User: The target is the ATPase component of a bacterial ABC-type polar amino acid transport system.

Target sequence: MSLEANLKVVDLKKKYKDSAAVNGVSFTVHKGDIVSIIGPSGAGKSSLLRNIIQIDKPDSGEVYIDNEPLFSNNLAISKEDFVKRKEKIGMIFQHFNLFHHKTALENIIEAPIIVKKQNKDEAIEEGLKLLDMVGLKDKRDSYPSELSGGQKQRVAIARALAMKPEVLLCDEPTSALDPELIGEVLTVLKGLAEEKMTMIIVSHEISFVRELSTNIAFMDKGKIIAMDNSENFFNNQNNERIKEFLSKIFHN

Starting binder: MKKKQFNEEEKAAGREALAEYREAKRQYKEAKKAGDEKGASEAVSEYMFYLHYYQPVFPEILAE

In silico complex, binder last:
């Protein structure tokens, strides 16, 4: 059954000095899909996410959100259209980067108020619901210095959700956390998956990725060399490079 | 453009976001020159965050 495409990437390329970090990547994400990108360190996984949202502008290729261009070598995209389309994509970064002098609630509601011109009372009400959803209702007035790394990342997730994205990109959302705090962030992401949030996730937590994902993409040397539904990817894998990678992780 | 005007509180918040962006970008350049990969990684993440969420409003916030 064909599903409506939410995000589409076509022949995306980006070279940094002497390395083709993203080397002709194409894939489609449908609404409700959870696509996890795995692969060896240095494969281009985080660069791909950053190129998609153009924090690092690609050298060539195309990116579409809801079938409208977000990046293209061949189409001019007005600033207004770019901003409108980019707002549909939320991003969770490896580092939390909360405003130190603002409370958890203030961090969550600022972009909705400033960027989307949301009514302040409405933003507060929605921000409190998001704090409750990430299990931090009692931390609304806490400053980042009073929060654990896991709590900071959950605030960052709530902050991204406050912008009401259609697709959420997660770039190593637990890699900066002490191991005992990883589970609380993964639990929030599992809750988003249950609500059918469309997500693209780069993570080294392979057991989590296997459980959560609808699809797995394996990236190596700047290319997606395999992509399949999660069950088939892990249970029927025939690619020797991928089997080698998985055996080192699972000790099998 | 219906989103041109900001009140003084919004302008102050936008100026703070822009200042954080500029500082993070400066820290990135310094870390790269010093070969400090950990510092560069943190600074990249910081300024990319501000660029993604706040860059669209920087010109309007700085109007005048």
């Amino acid at each position: 059954m064909s599903l409506e495409a939410n995000l589409k990437v076509v022949d995306l390329k980006k070279k940094y000095k002497d390395s083709a970090a993203v080397n002709g990547v194409s894939f489609t994400v449908h609404k409700g899909d959870i696509v996890s990108i795995i692969g060896p360190s240095g494969a281009g996984k985080s660069s791909l996410l950053r190129n998609i949202i153009q924090i690092d502008k690609p050298d060539s290729g195309e990116v579409y959100i809801d079938n409208e261009p977000l990046f293209s070598n061949n189409l001019a995209i007005s600033k207004e259209d770019f901003v409108k389309r980019k707002e549909k994509i939320g991003m969770i970064f490896q580092h939390f980067n909360l405003f130190h002098h603002k409370t958890a609630l203030e961090n969550i509601i600022e972009a909705p108020i400033i960027v989307k011109k949301q009514n302040k009372d409405e933003a507060i009400e929605e921000g409190l619901k998001l704090l409750d959803m990430v299990g931090l209702k009692d931390k609304r007035d806490s400053y980042p210095s009073e929060l654990s790394g896991g709590q900071k990342q959950r605030v960052a997730i709530a902050r991204a959700l406050a912008m009401k994205p259609e697709v959420l990109l997660c770039d190593e959302p637990t890699s900066a956390l002490d191991p005992e705090l990883i589970g609380e962030v993964l639990t929030v992401l599992k809750g988003l998956a249950e609500e059918k949030m469309t997500m693209i996730i780069v993570s080294h937590e392979i057991s989590f990725v296997r459980e959560l994902s609808t699809n797995i993409a394996f990236m190596d040397k700047g290319k997606i060399i395999a992509m399949d539904n999660s069950e088939n990817f892990f249970n029927n894998q025939n690619n020797e490079r991928i089997k080698e990678f998985l055996s080192k992780i699972f000790h099998n | 453009m219906k989103k041109k005007q900001f009140n003084e509180e919004e302008k102050a918040a936008g100026r703070e976001a822009l200042a954080e962006y500029r500082e993070a970008k400066r820290q990135y350049k310094e870390a790269k020159k010093a070969g400090d990969e950990k510092g560069a990684s943190e600074a990249v993440s910081e300024y990319m965050f501000y660029l993604h969420y706040y860059q669209p409003v920087f010109p309007e916030i700085l109007a005048e």

All structures and binding outcomes here are computed predictions, not assay measurements. What does Ser45Gln do in the binder's second helix?

Model: Predicted affinity is about the same, so the starting binder remains the running best. Ser45 rests against the target's His95 and hydrogen-bonds through its backbone to Asn97. The longer glutamine bonds instead to the target's Gln94 and the backbone of His95, apparently an even trade.

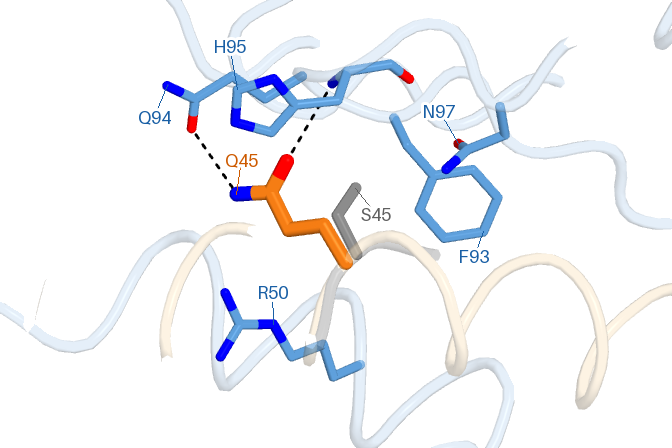
Ser45Gln, with the old side chain in gray, the new one in orange, and target residues including Gln94, His95 and Asn97 in blue. The close-ups each come from a single predicted structure, whose polar contacts are dashed; a bond that most other predictions lack is treated as absent in the text.

User: What about Met1Tyr in the opening loop, with Phe49Arg in the second helix?

Model: This mutant is predicted to bind far worse and is set aside. Met1 has no stable target contact, while Phe49 lies against the target's Phe93 and Arg159. The mutant cannot be placed reliably on the target. Replacing an aromatic ring with a positive charge beside Arg159 is a plausible cause, though the edits are not tested separately.

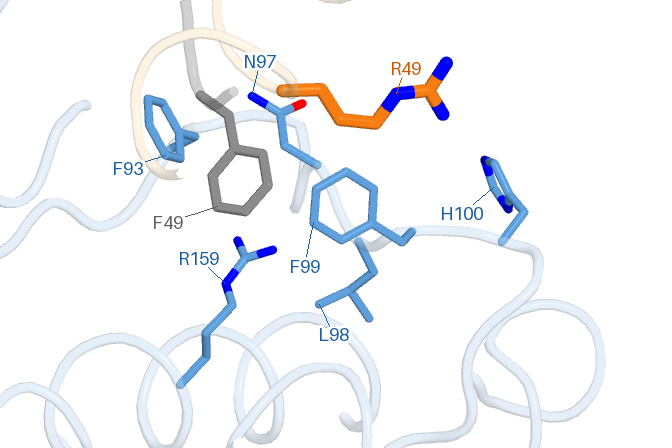
Phe49Arg, with target residues including Phe93, Phe99 and Arg159.

User: How does Pro59Asp fare, late in the second helix?

Model: It comes out ahead in the prediction and becomes the running best. Proline only grazes the target's Lys79, whereas aspartate settles against it and forms a salt bridge. That pairing may help, even as the binder's Glu9 loses its bridge to target Lys120 and the binder's Ala13 loses touch with target Glu110.

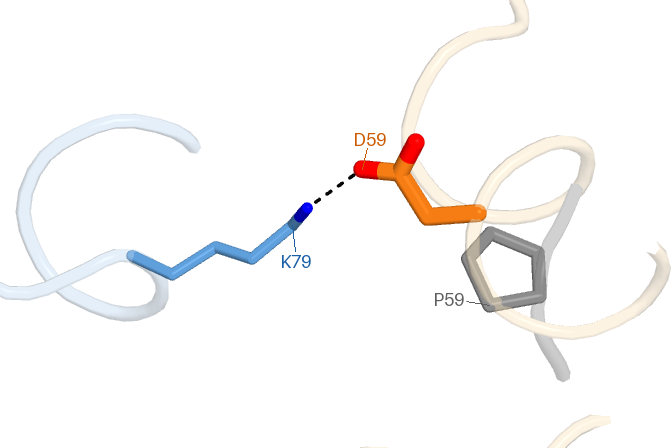
Pro59Asp beside the target's Lys79.

User: With Asp59 in place, what does Glu42Met do in the same helix?

Model: Computed binding goes down, so Glu42 stays. Both side chains lean on the target's His95, but the mutant loses the distant bridge from binder Asp59 to target Lys79. An acid may suit the histidine's surroundings better than greasy methionine does, though the local contacts show no difference.

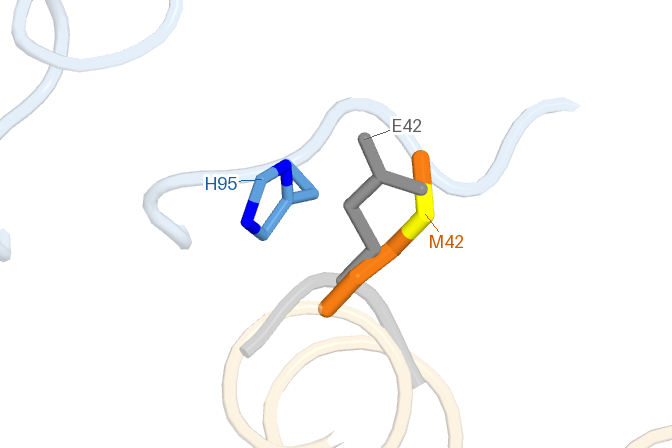
Glu42Met beside the target's His95.

User: And Met48Ile together with His52Tyr, both in the second helix?

Model: The pair is far inferior by the score and is dropped. Met48 lies against the target's Arg50, Ile55 and Phe93. His52 fits against target Ile53 and Lys86 and hydrogen-bonds to the backbone of Ile89. No dependable bound structure emerges for the mutant. Branched isoleucine or bulkier tyrosine could spoil the fit, but neither can be singled out.

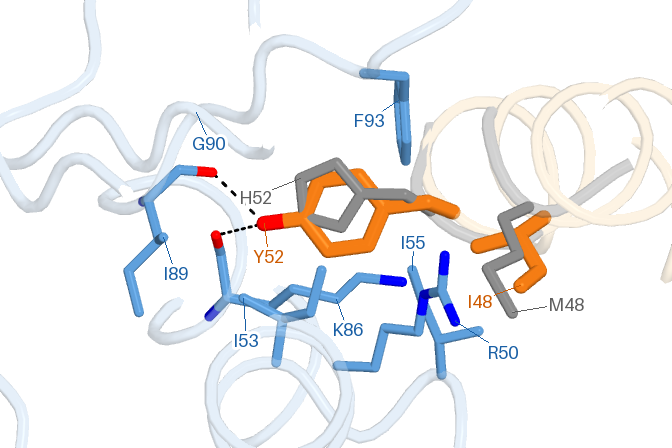
Met48Ile and His52Tyr, with target residues including Ile53, Ile55, Lys86 and Phe93.

User: What happens with His52Glu alone?

Model: Predicted affinity is far lower, and His52 stays. The mutant's position on the target is uncertain, so its contacts cannot be read. Glutamate might seem a partner for the target's Lys86, but it lacks histidine's ring and normally cannot donate a hydrogen bond. Losing the fit against target Ile53 and the bond to the Ile89 backbone probably outweighs any charge attraction.

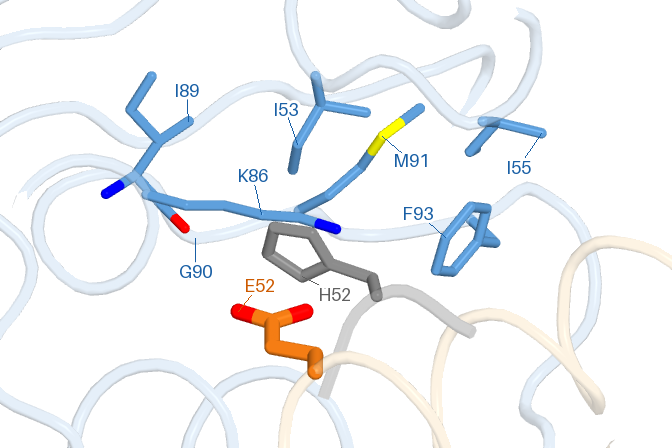
His52Glu, with target residues including Ile53, Lys86 and Ile89.

User: What does Ala13Leu do in the first helix?

Model: Computed binding is essentially unchanged, and the edit is not kept. Alanine and leucine both touch the target's Ile114, which in the mutant also meets the binder's Phe6. The larger side chain finds no new partner, so alanine seems sufficient.

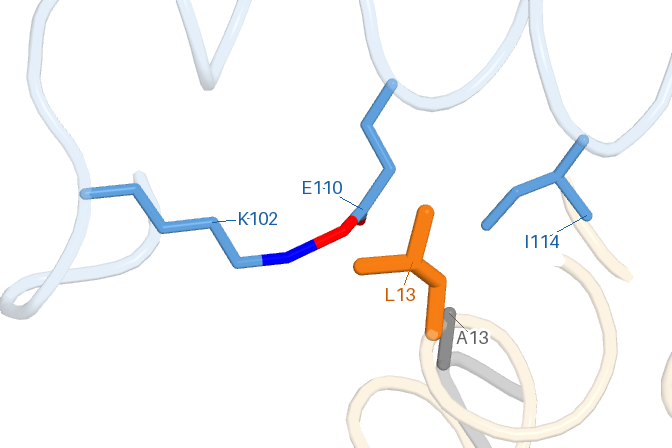
Ala13Leu, with the target's Lys102, Glu110 and Ile114.

User: How about Glu46Asp with His52Arg, in the second helix?

Model: This mutant comes out behind in the prediction, so neither edit is carried forward. Glu46 only brushes the target's Asn97, while His52 holds the site by target Ile53, Lys86 and Ile89. The mutant has no trustworthy modelled placement. Long, flexible arginine may be a poor substitute for the compact ring, although shortening the acid at binder position 46 could contribute.

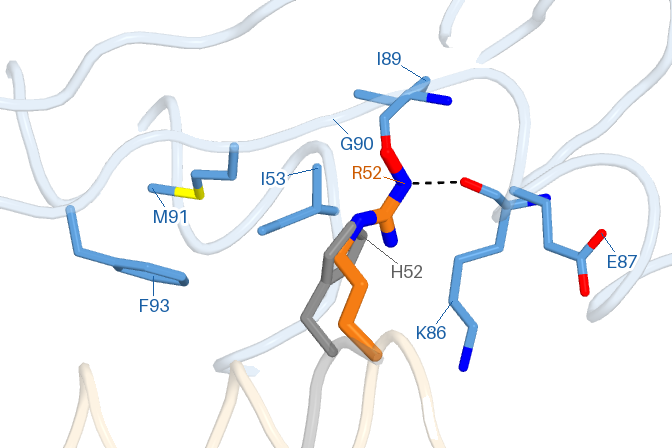
His52Arg, with target residues including Ile53, Lys86 and Ile89.

User: And the neighboring Leu51Tyr?

Model: It is about level with the running best by the score, so Leu51 stays. Leucine skims the target's Ile55 and Lys86. Tyrosine sits more firmly on Ile55, and the binder's Gln55 gains a hydrogen bond to target Lys86, but these additions bring no clear predicted benefit.

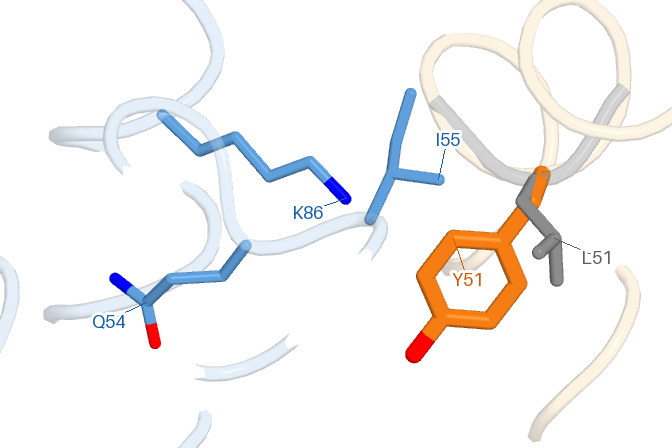
Leu51Tyr, with the target's Gln54, Ile55 and Lys86.

User: What comes of Glu20His in the first helix plus Asp59Glu in the second?

Model: Predicted affinity hardly moves, and the running best stands. Histidine lies against the target's Phe99 as Glu20 does. Glu59 loses aspartate's salt bridge to target Lys79, while binder Gln55 gains a hydrogen bond to target Lys86. Either the changes offset each other, or that bridge is not the whole reason for aspartate's advantage over proline.

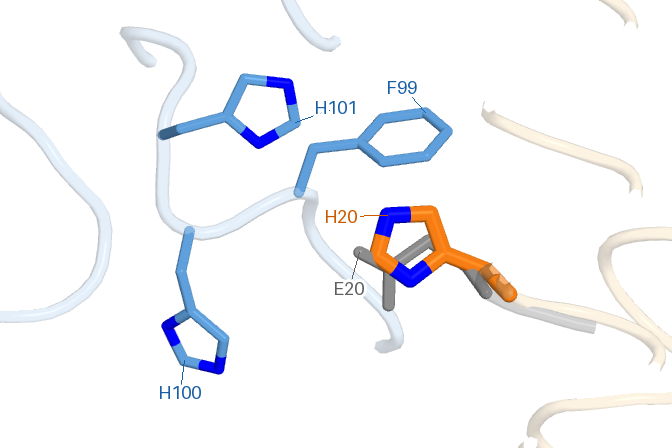
Glu20His, with the target's Phe99, His100 and His101.

User: How does Tyr50Trp do, midway along the second helix?

Model: It is predicted to bind about equally well and is not adopted. Tyrosine rests on the target's Phe99, and tryptophan keeps that contact while also reaching Asn97. A larger aromatic surface seems to offer little here.

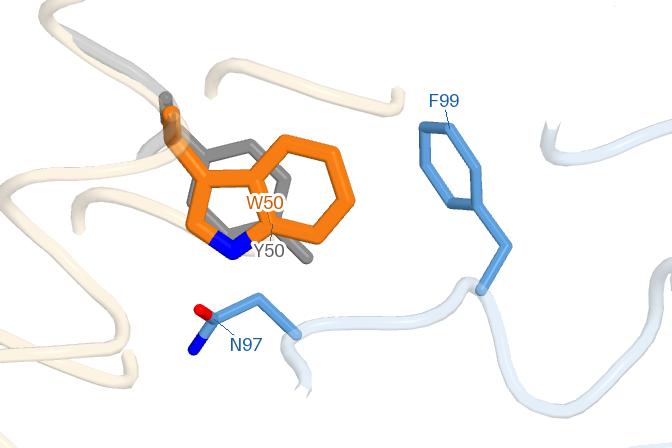
Tyr50Trp, with the target's Asn97 and Phe99.

User: What about Lys2Asp in the opening loop, with Glu20Val?

Model: Computed binding holds steady, and neither edit is kept. Lys2 makes glancing contact with the target's Glu80, while aspartate finds no lasting partner. Valine reaches target Phe99 less well than Glu20 does, and binder Ser45 gains a hydrogen bond to the backbone of target His95. Both edited positions appear tolerant.

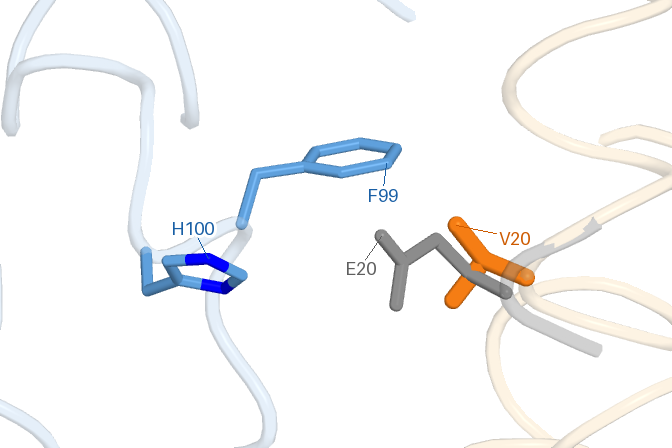
Glu20Val, with the target's Phe99 and His100.

User: And Phe6Trp in that loop, combined with Phe49Val?

Model: The combination is inferior by the score and is discarded. Phe6 leans on the target's Lys117, and Phe49 nestles among target Phe93, Asn97 and Arg159. The mutant's bound arrangement is too uncertain to interpret. Valine is small and a weaker helix former, so it may fill that space poorly, but the bulkier tryptophan could also be responsible.

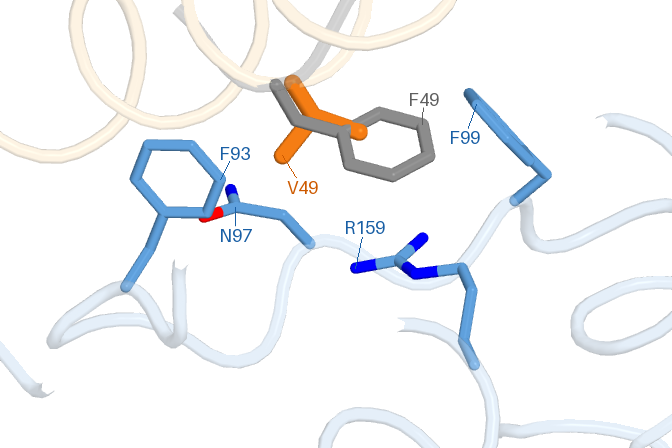
Phe49Val, with the target's Phe93, Asn97, Phe99 and Arg159.

User: What do Val44Gln and Glu46Arg do together in the second helix?

Model: Predicted affinity is higher, making this the running best, with Asp59 retained. Gln44, like valine, only grazes the target's Arg50, but Arg46 lies against target Asn97, which glutamate scarcely reaches. Binder Ser45 gains backbone and side-chain hydrogen bonds to that asparagine, and binder Gln55 bonds to target Lys86. A closer fit along the Asn97 loop may explain the gain, though neither edit can take sole credit.

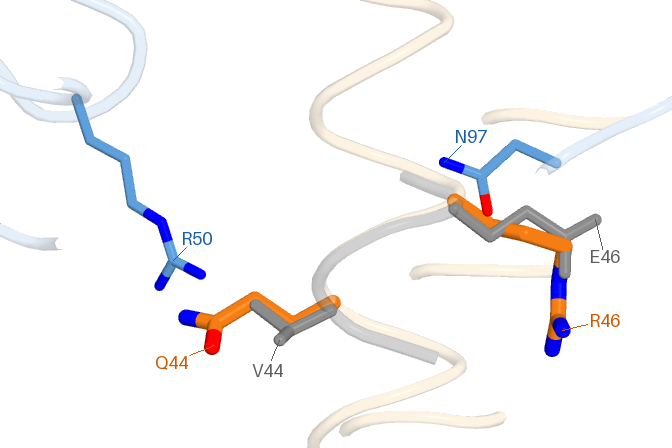
Val44Gln and Glu46Arg, with the target's Arg50 and Asn97.

User: From there, what does Arg46Phe do?

Model: It comes out roughly even in the prediction, so Arg46 stays. Phenylalanine also rests on the target's Asn97, although binder Ser45 loses its side-chain hydrogen bond to that residue. This suggests that position 46 needs no positive charge, and that covering the asparagine may be enough.

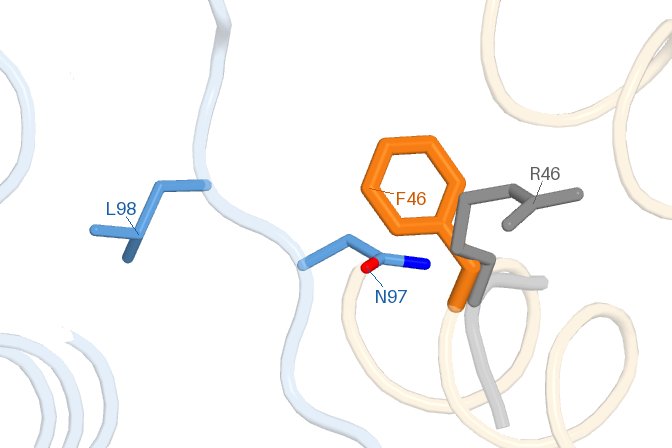
Arg46Phe, with the target's Asn97 and Leu98.

User: How does Tyr50Leu fare?

Model: Computed binding goes up, and this mutant becomes the running best. Leucine keeps tyrosine's contact with the target's Phe99. Binder Glu20 now meets that ring too, Arg46 gains backbone hydrogen bonding with target Asn97, and binder Glu16 no longer sits near the like-charged target Glu110. Leucine is smaller than tyrosine or tryptophan and may let the helices settle more snugly.

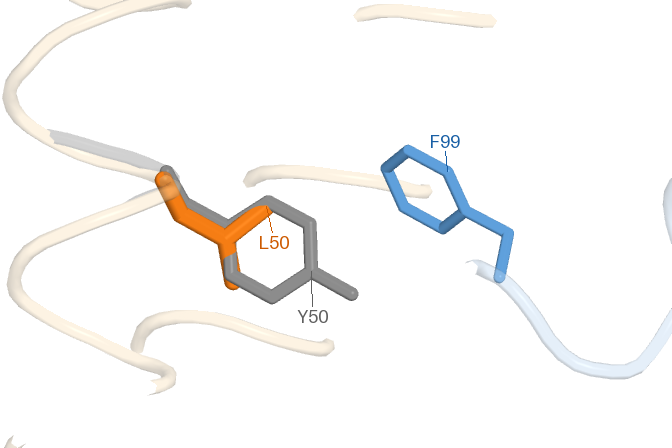
Tyr50Leu beside the target's Phe99.

User: Which design is best overall?

Model: The one carrying Val44Gln, Glu46Arg, Tyr50Leu and Pro59Asp. It is predicted to bind far better than the starting binder, with a confidently modelled interface.

Its sequence: MKKKQFNEEEKAAGREALAEYREAKRQYKEAKKAGDEKGASEAQSRYMFLLHYYQPVFDEILAE

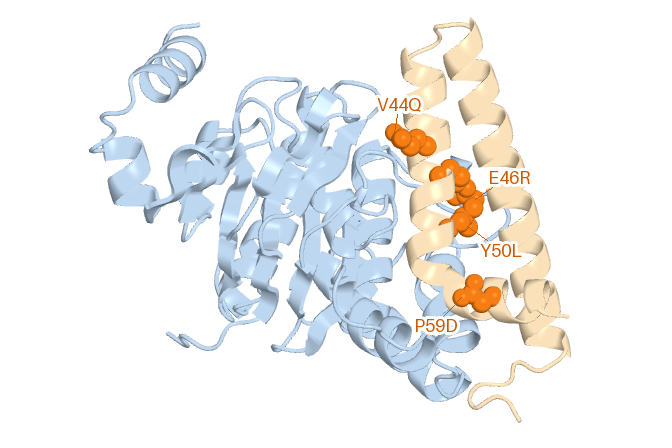
The whole final complex, with the target in pale blue, the binder in pale orange and the side chains that differ from the start as orange spheres.

User: What does this target want from a binder?

Model: The predictions favor a second helix that combines nonpolar packing with hydrogen bonds to the target's backbone. The clearest case is binder His52, whose ring meets target Ile53 and Lys86 while bonding to Ile89. An aromatic Phe49 against target Phe93 and Arg159 also looks important, though it is changed only in paired edits.

Along the target's loop from His95 to Phe99, they favor glutamate over methionine at binder position 42, a large side chain such as arginine or phenylalanine at 46, and leucine over tyrosine or tryptophan at 50. Glutamine at 44 bonds to target Arg50 in the final model. Aspartate is preferred to proline at 59, although its salt bridge is absent from that model.

Binder Tyr53 bonds to the backbone of target Met91, Tyr54 bonds to target Glu110, and Phe6 and Glu10 meet target Ile114 and Lys117, but no mutant isolates their contributions. Extra bulk at binder positions 13, 45 and 51 brings no clear predicted gain. The changes to avoid are glutamate at 52, methionine at 42 and, less certainly, tyrosine or arginine at 52 and arginine or valine at 49.